# Editing a nanobody against an Frd2 domain-containing protein

Target, an Frd2 domain-containing protein: METGKTYVLDPAAKKRFIADCPDDNSRMVKLMEQHGSSFKVLDMCYIDGDYFVEKVEMKDGTILDSMDDADEYFELAEGEFRHFLEVDEDAPVVDTQTIHVQVNHKNAAEVIALIKATFGI

Starting nanobody, numbered sequentially along the chain: QVQLQESGGGLVQPGGSLRLSCAASGRTFSSHAMGWFRQAPGKGREFVASISWNGGSTDYTDSVKGRFTISRDNAKNTMYLQMNNLKPEDTATYYCARAQRRLQTLTRRTAAHWGQGTQVTVSS

Predicted complex (target, then binder):
Amino acid sequence: METGKTYVLDPAAKKRFIADCPDDNSRMVKLMEQHGSSFKVLDMCYIDGDYFVEKVEMKDGTILDSMDDADEYFELAEGEFRHFLEVDEDAPVVDTQTIHVQVNHKNAAEVIALIKATFGI
Amino acid sequence: QVQLQESGGGLVQPGGSLRLSCAASGRTFSSHAMGWFRQAPGKGREFVASISWNGGSTDYTDSVKGRFTISRDNAKNTMYLQMNNLKPEDTATYYCARAQRRLQTLTRRTAAHWGQGTQVTVSS
């Protein structure tokens, strides 16, 4: 896992993830499902030879972290990372129409008009 | 906040037995390793025993192996230390400890939350 990337629990790994820590991981699965399932990693730490995900932004914008000792406590240990898939929430649109123009003071208005006509803007 | 409270200490004769308990409060304690440390007067705090979050791995200091048994009941958020064949050198304040992070092994370096301690006295 890497800071700034988006992940989701692999549906095929859900039971194995819960089995790593049944009570806490069942709670975290419900918590993730309540907030749109995928999350962006905001913070990680490295402690005594292991990486931890300590802060995430869920798909619905909810922030979960390891500072809350209540029902919204969220932390992934490095041994749990194998159960998650990297996802691209905004998969790139394949742009099949590209224009390449040189722009200067003489042609700027015409280039603007060209851009609008080319992309239907 | 995590709070840890020990109980079950007391005065016992050599060869006797005691069972210590550590009750944890807050969210489930089943995600963290737990353990026992002890401190005799004028000495540093020493490791006694540790147990992983699921109970599948235990570790003991050499002087208590075969006499002490660590266990946990995750449904009750409670860890135990069964102390058998007690000796005068076991006299100390016993502290419950929890690891800093989920699924982390408990060591002197990773112990981050502590109870208030319970006195065990083995009279010779």

All structures and effects described here come from computer predictions of the interface, not from measurements.

## Mutant 1: W53F and Q100E

The binder's Trp53, in CDR2, hydrogen-bonds to the backbone of target Asp20, while Gln100, in CDR3, grazes target Ile47. Were the binder to take on W53F and Q100E, the predicted result would be improved binding.

Phe53 gives up the hydrogen bond and rests against target Cys21, and Glu100 still only grazes Ile47. A nonpolar ring plausibly suits the cysteine, but neither edit is tested alone. Both enter the baseline, the best design so far.

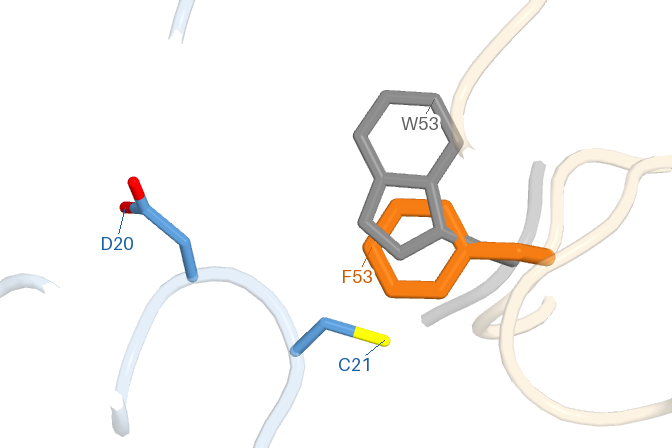
W53F beside target Asp20 and Cys21, with the old side chain gray, the new one orange and target residues blue. Each close-up shows one of several predicted models, with close polar atoms joined by dashes; the description keeps to bonds found in a majority of the models.

## Mutant 2: R27P and Q104N

Binder Arg27, in CDR1, lies along target Asp69 and Ala70 and salt-bridges Asp71, close to the target's own Arg27. Gln104, in CDR3, touches target Phe52. The prediction for R27P with Q104N is a neutral change.

Pro27 still meets Asp69 and Ala70, and Asn104 still meets Phe52. New contacts, including a salt bridge from binder Arg98 to Asp69, may offset the lost bridge to Asp71. The baseline stays.

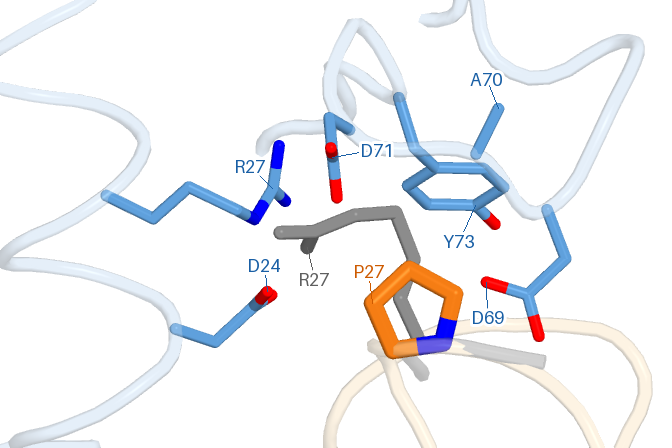
R27P near target Arg27, Asp69, Ala70 and Asp71.

## Mutant 3: G26Y and R102P

Binder Gly26, in CDR1, brushes target Asp69. Arg102, in CDR3, salt-bridges target Asp24 and Glu80, hydrogen-bonds to Asn25, leans on Tyr73 and holds Glu75 through backbone hydrogen bonds. The variant with G26Y and R102P is predicted to bind far worse.

No reliable binding arrangement emerges. Proline lacks both arginine's charge and a backbone NH, a likely cause, although Tyr26 may contribute. Both edits are dropped.

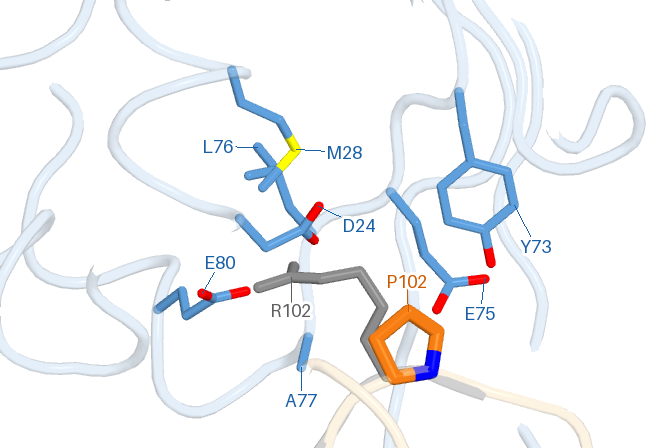
R102P overlaid on the earlier pose, with target Asp24, Tyr73, Glu75 and Glu80.

## Mutant 4: S31T and R101H

Binder Ser31, in CDR1, touches target Asp24. Arg101, in CDR3, lies against target Ile47 and Phe52, salt-bridges Glu54 and Glu75, and hydrogen-bonds to Ser66. The computed effect of S31T and R101H on binding, judged against the baseline, is a large reduction.

Thr31 adds contact with target Cys21. His101 keeps Phe52 and hydrogen-bonds to Glu75, but loses Ile47, Ser66 and the salt bridges. Its short polar ring may cover this patch poorly, though the edits cannot be separated. Neither is kept.

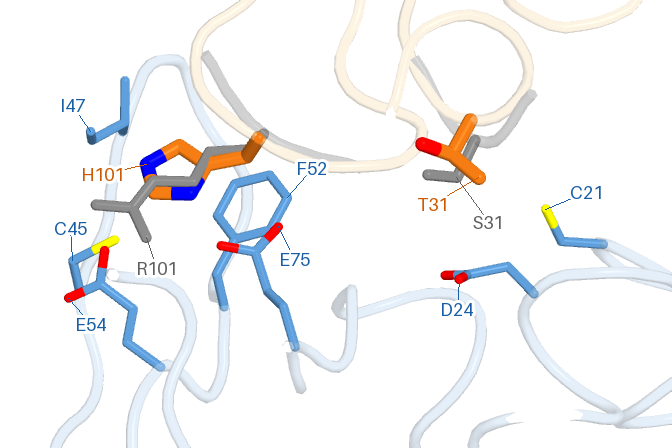
R101H and S31T among target Cys21, Asp24, Ile47, Phe52, Glu54 and Glu75.

## Mutant 5: R102E

R102E reverses the charge of the binder residue that bridges target Asp24 and Glu80. This mutant is expected to bind far less avidly than the baseline.

The binder cannot be placed with confidence, probably because a carboxylate between acidic residues turns attraction into repulsion. Arg102 stays.

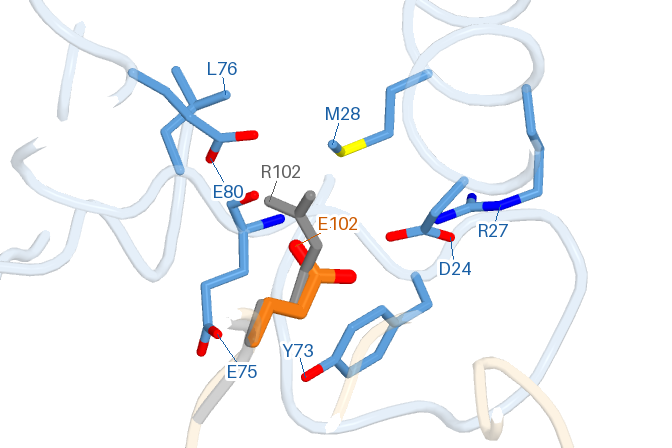
R102E overlaid on the earlier pose, near target Asp24, Glu75 and Glu80.

## Mutant 6: S31R and R102Y

Binder Ser31 and Arg102 both contact target Asp24, with the arginine also reaching Glu80. With S31R and R102Y, modelled affinity appears far lower than the baseline's.

The complex is too uncertain to assign contacts. Tyrosine cannot form salt bridges, and an arginine at 31 apparently does not make up for them. The baseline is unchanged.

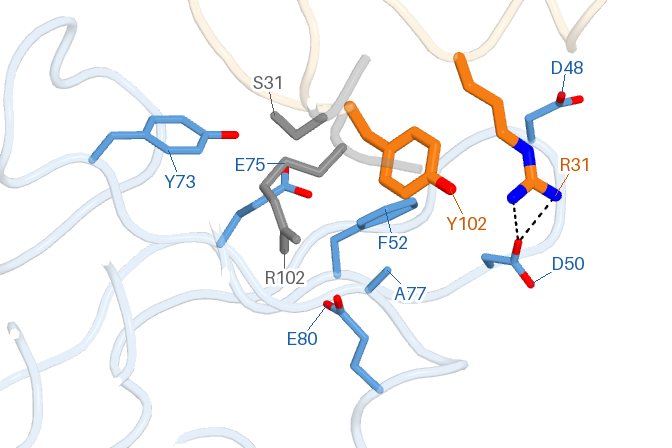
R102Y and S31R, shown with target Asp48, Phe52, Tyr73, Glu75 and Glu80.

## Mutant 7: Q104M

Binder Gln104 sets a polar side chain against target Phe52. Were the binder to adopt Q104M, predicted binding would improve.

Met104 keeps Phe52 and also reaches target Ile47. A flexible, nonpolar chain likely covers this hydrophobic pair better than an amide does. Met104 joins the baseline.

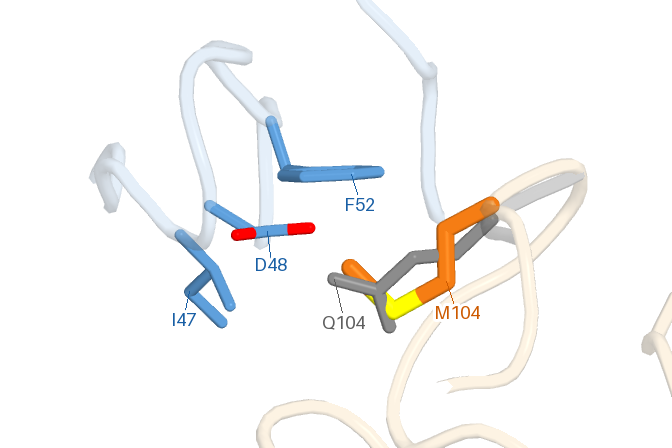
Q104M beside target Ile47, Asp48 and Phe52.

## Mutant 8: R101M and R108E

Binder Arg101 spans that same hydrophobic pair while salt-bridging target Glu54 and Glu75. Arg108, also in CDR3, has no lasting target contact. In summary, R101M with R108E is a predicted improvement.

Met101 forfeits the salt bridges but nestles against target Cys45, Ile47, Phe52 and Glu75, and binder Ser31 gains a hydrogen bond to target Asp24. Nonpolar fit may matter more than charge at 101. Glu108 makes no steady contact either, yet a contribution cannot be excluded. Both edits carry forward.

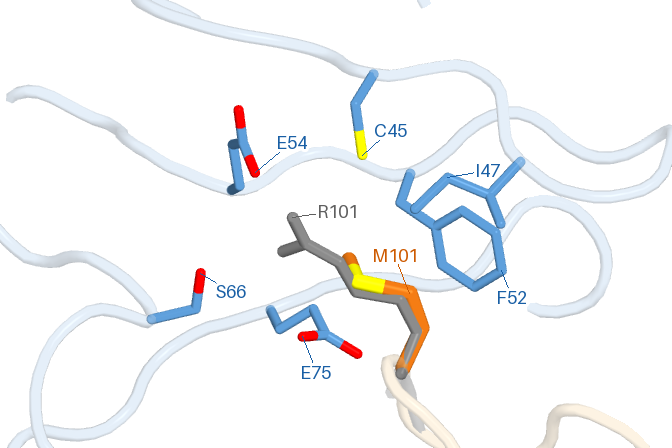
R101M among target Cys45, Ile47, Phe52, Glu54 and Glu75.

## Mutant 9: R27Y and R109H

Binder Arg27 holds target Asp69 through its backbone and salt-bridges Asp71, while Arg109, in CDR3, pairs with target Asp48. The variant with R27Y and R109H is predicted to bind worse.

Tyr27 merely skims target Ala70, and His109 has no stable partner. Binder Thr28 trades target Asp69 for Asp24. Losing these holds on acidic loops probably explains the decline, and both edits are discarded.

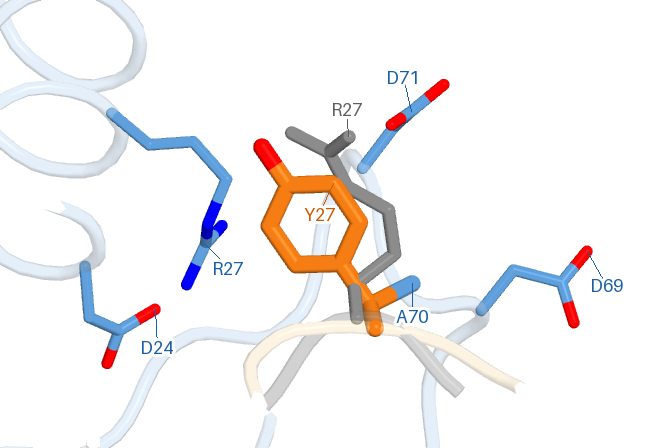
R27Y near target Asp24, Asp69, Ala70 and Asp71.

## Mutant 10: R27Y

Here R27Y alone replaces the binder arginine beside target Asp69 and Asp71. Against the baseline, its computed effect is reduced binding.

Tyr27 again only skims Ala70, and binder Thr28 again lets go of Asp69, so this edit is harmful by itself. Because proline was tolerated in an earlier double mutant, the cost may lie in loosening this stretch of CDR1 as much as in losing the charge. Arg27 stays.

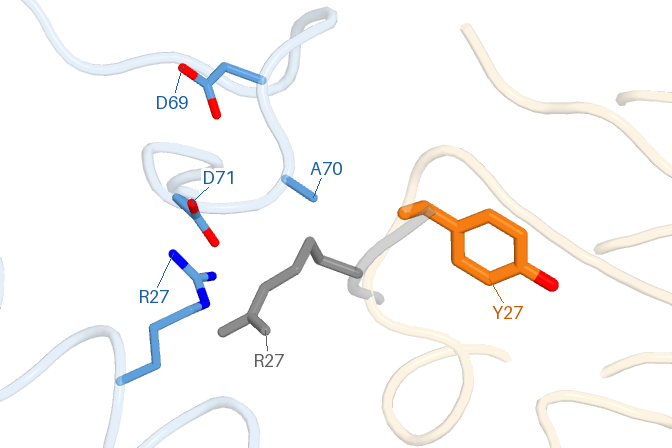
R27Y with target Arg27, Asp69, Ala70 and Asp71.

## Mutant 11: R102V

R102V puts a small, branched side chain where the binder's arginine reaches target Asp24, Asn25 and Glu80. The mutant is expected to bind much less avidly than the baseline.

No dependable complex is predicted. Valine presumably lacks the length and polarity this site needs, and it is not adopted.

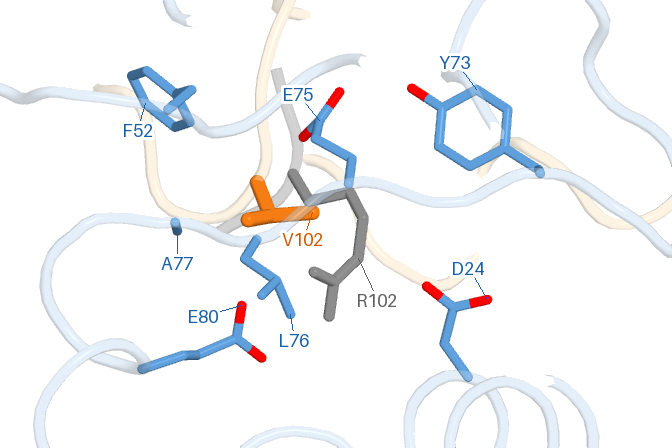
R102V overlaid on the earlier pose, with target Asp24, Tyr73, Glu75 and Glu80.

## Mutant 12: R27L and M101Y

Binder Arg27 engages target Asp69 through Asp71, and Met101 covers target Cys45, Ile47 and Phe52. With R27L and M101Y, predicted affinity seems lower than the baseline's.

Tyr101 preserves that packing and adds a hydrogen bond to target Glu54, though binder Glu100 slips off Ile47. Leu27 hardly reaches Ala70, and binder Thr28 loses part of its hold on Asp69. The resemblance to R27Y points to position 27 without clearing Tyr101. Neither edit is kept.

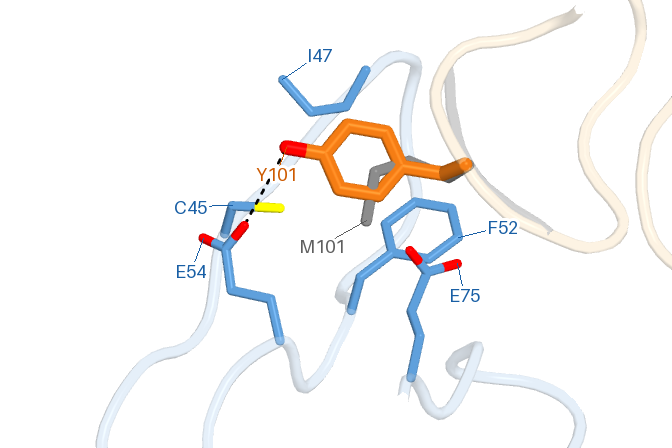
M101Y among target Cys45, Ile47, Phe52, Glu54 and Glu75.

## Mutant 13: E100W

In the current baseline, binder Glu100 rests against target Ile47. Were the binder to take on E100W, the predicted result would be weaker binding.

Trp100 touches Ile47 but finds no new partner, while binder Thr28 loses its hydrogen bonds to target Asp69. The bulky ring may shift the binder enough to disturb CDR1. Glu100 remains.

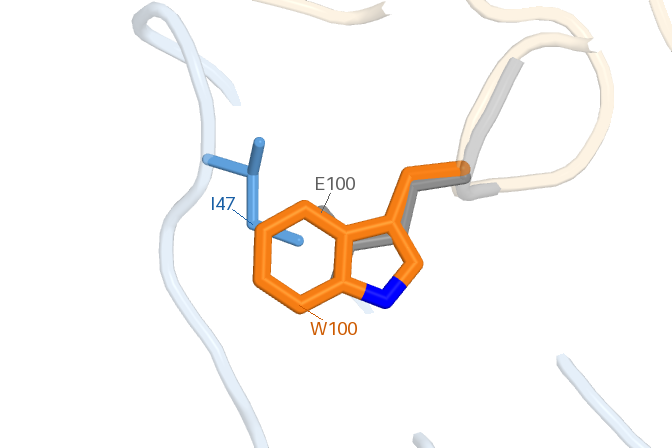
E100W beside target Ile47.

## Mutant 14: T28M and R102H

Binder Thr28 hydrogen-bonds to target Asp69 and touches Tyr73, while Arg102 bridges target Asp24 and Glu80. The prediction for T28M with R102H is a large setback.

His102 keeps the backbone bonds with target Glu75 but offers Asp24 and Glu80 hydrogen bonds in place of salt bridges. Met28 leaves Asp69, and binder Arg27 loses its bridge to target Asp71. Either edit could be costly, and both are rejected.

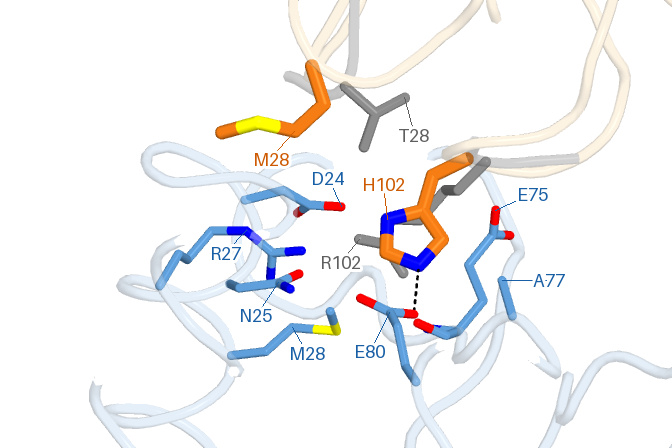
R102H and T28M with target Asp24, Asn25, Glu75 and Glu80.

## Mutant 15: F53L and R109I

Binder Phe53 sits on target Cys21, and Arg109 pairs with target Asp48. The variant with F53L and R109I is computed to bind far worse.

Leu53 and Ile109 scarcely reach those partners, and binder Ser31 loses its hydrogen bond to target Asp24. The smaller side chains probably loosen two separate sites, in unknown proportion. The baseline stands.

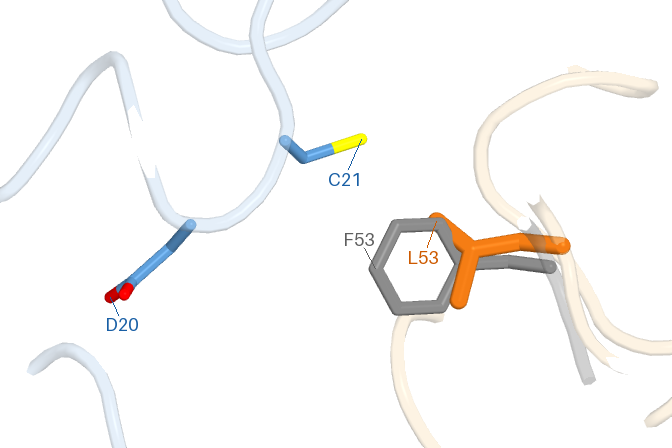
F53L beside target Asp20 and Cys21.

## Mutant 16: S31N and R102L

Target Asp24 takes a hydrogen bond from binder Ser31 and a salt bridge from binder Arg102. With S31N and R102L, the binder is expected to bind far less avidly than the baseline.

The prediction settles on no trustworthy arrangement. Leucine's inability to pair with acids fits the other results at 102, though Asn31 is not tested alone. Neither edit is retained.

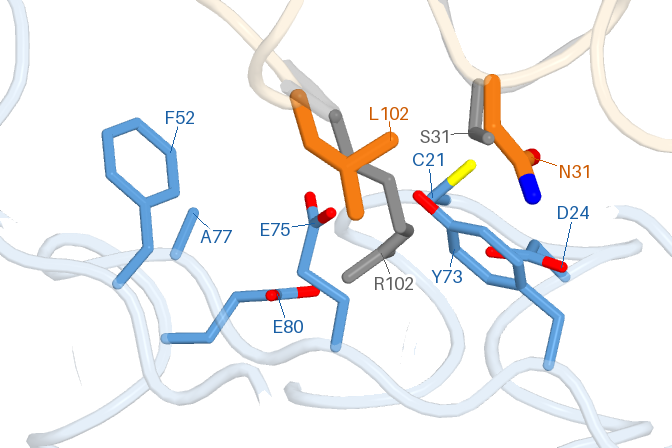
R102L and S31N overlaid on the earlier pose, with target Cys21, Asp24, Glu75 and Glu80.

## What this target wants from a binder

The best design is mutant 8, carrying W53F, Q100E, R101M, Q104M and R108E. Its interface is modelled with confidence, and it is predicted to bind far better than the starting nanobody.

Final sequence: QVQLQESGGGLVQPGGSLRLSCAASGRTFSSHAMGWFRQAPGKGREFVASISFNGGSTDYTDSVKGRFTISRDNAKNTMYLQMNNLKPEDTATYYCARAEMRLMTLTERTAAHWGQGTQVTVSS

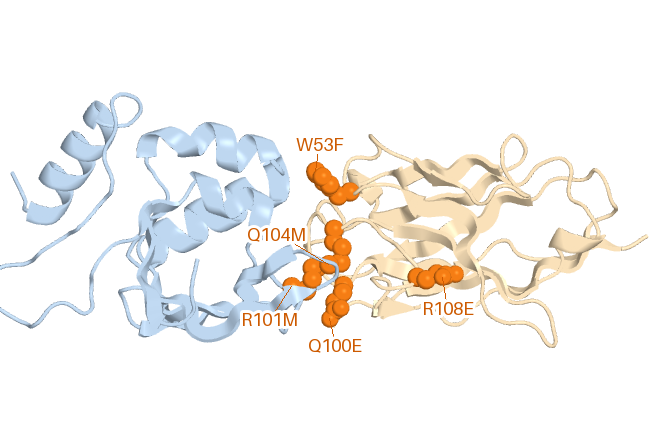
The final complex, with the target pale blue, the binder pale orange and side chains that differ from the start as orange spheres.

Above all, the predictions favor arginine at binder position 102, where a long, positive side chain joins target Asp24 and Glu80. Every mutant replacing it fares far worse.

Although the target is acidic, its patch around Ile47 and Phe52 appears to prefer flexible, nonpolar side chains. Methionine is favored at binder position 104 and probably at 101, where mutants bearing histidine or tyrosine fall behind, each alongside a second edit.

Around this core, the predictions favor keeping binder Arg27 and Thr28 on the target's Asp69 to Asp71 loop. With less direct evidence, they also favor a small hydrogen-bonding Ser31 by target Asp24, an aromatic Phe53 on target Cys21 and a positive Arg109 at target Asp48. They argue against tryptophan at 100, tyrosine at 27 and other edits that pull CDR1 away from its acidic partners.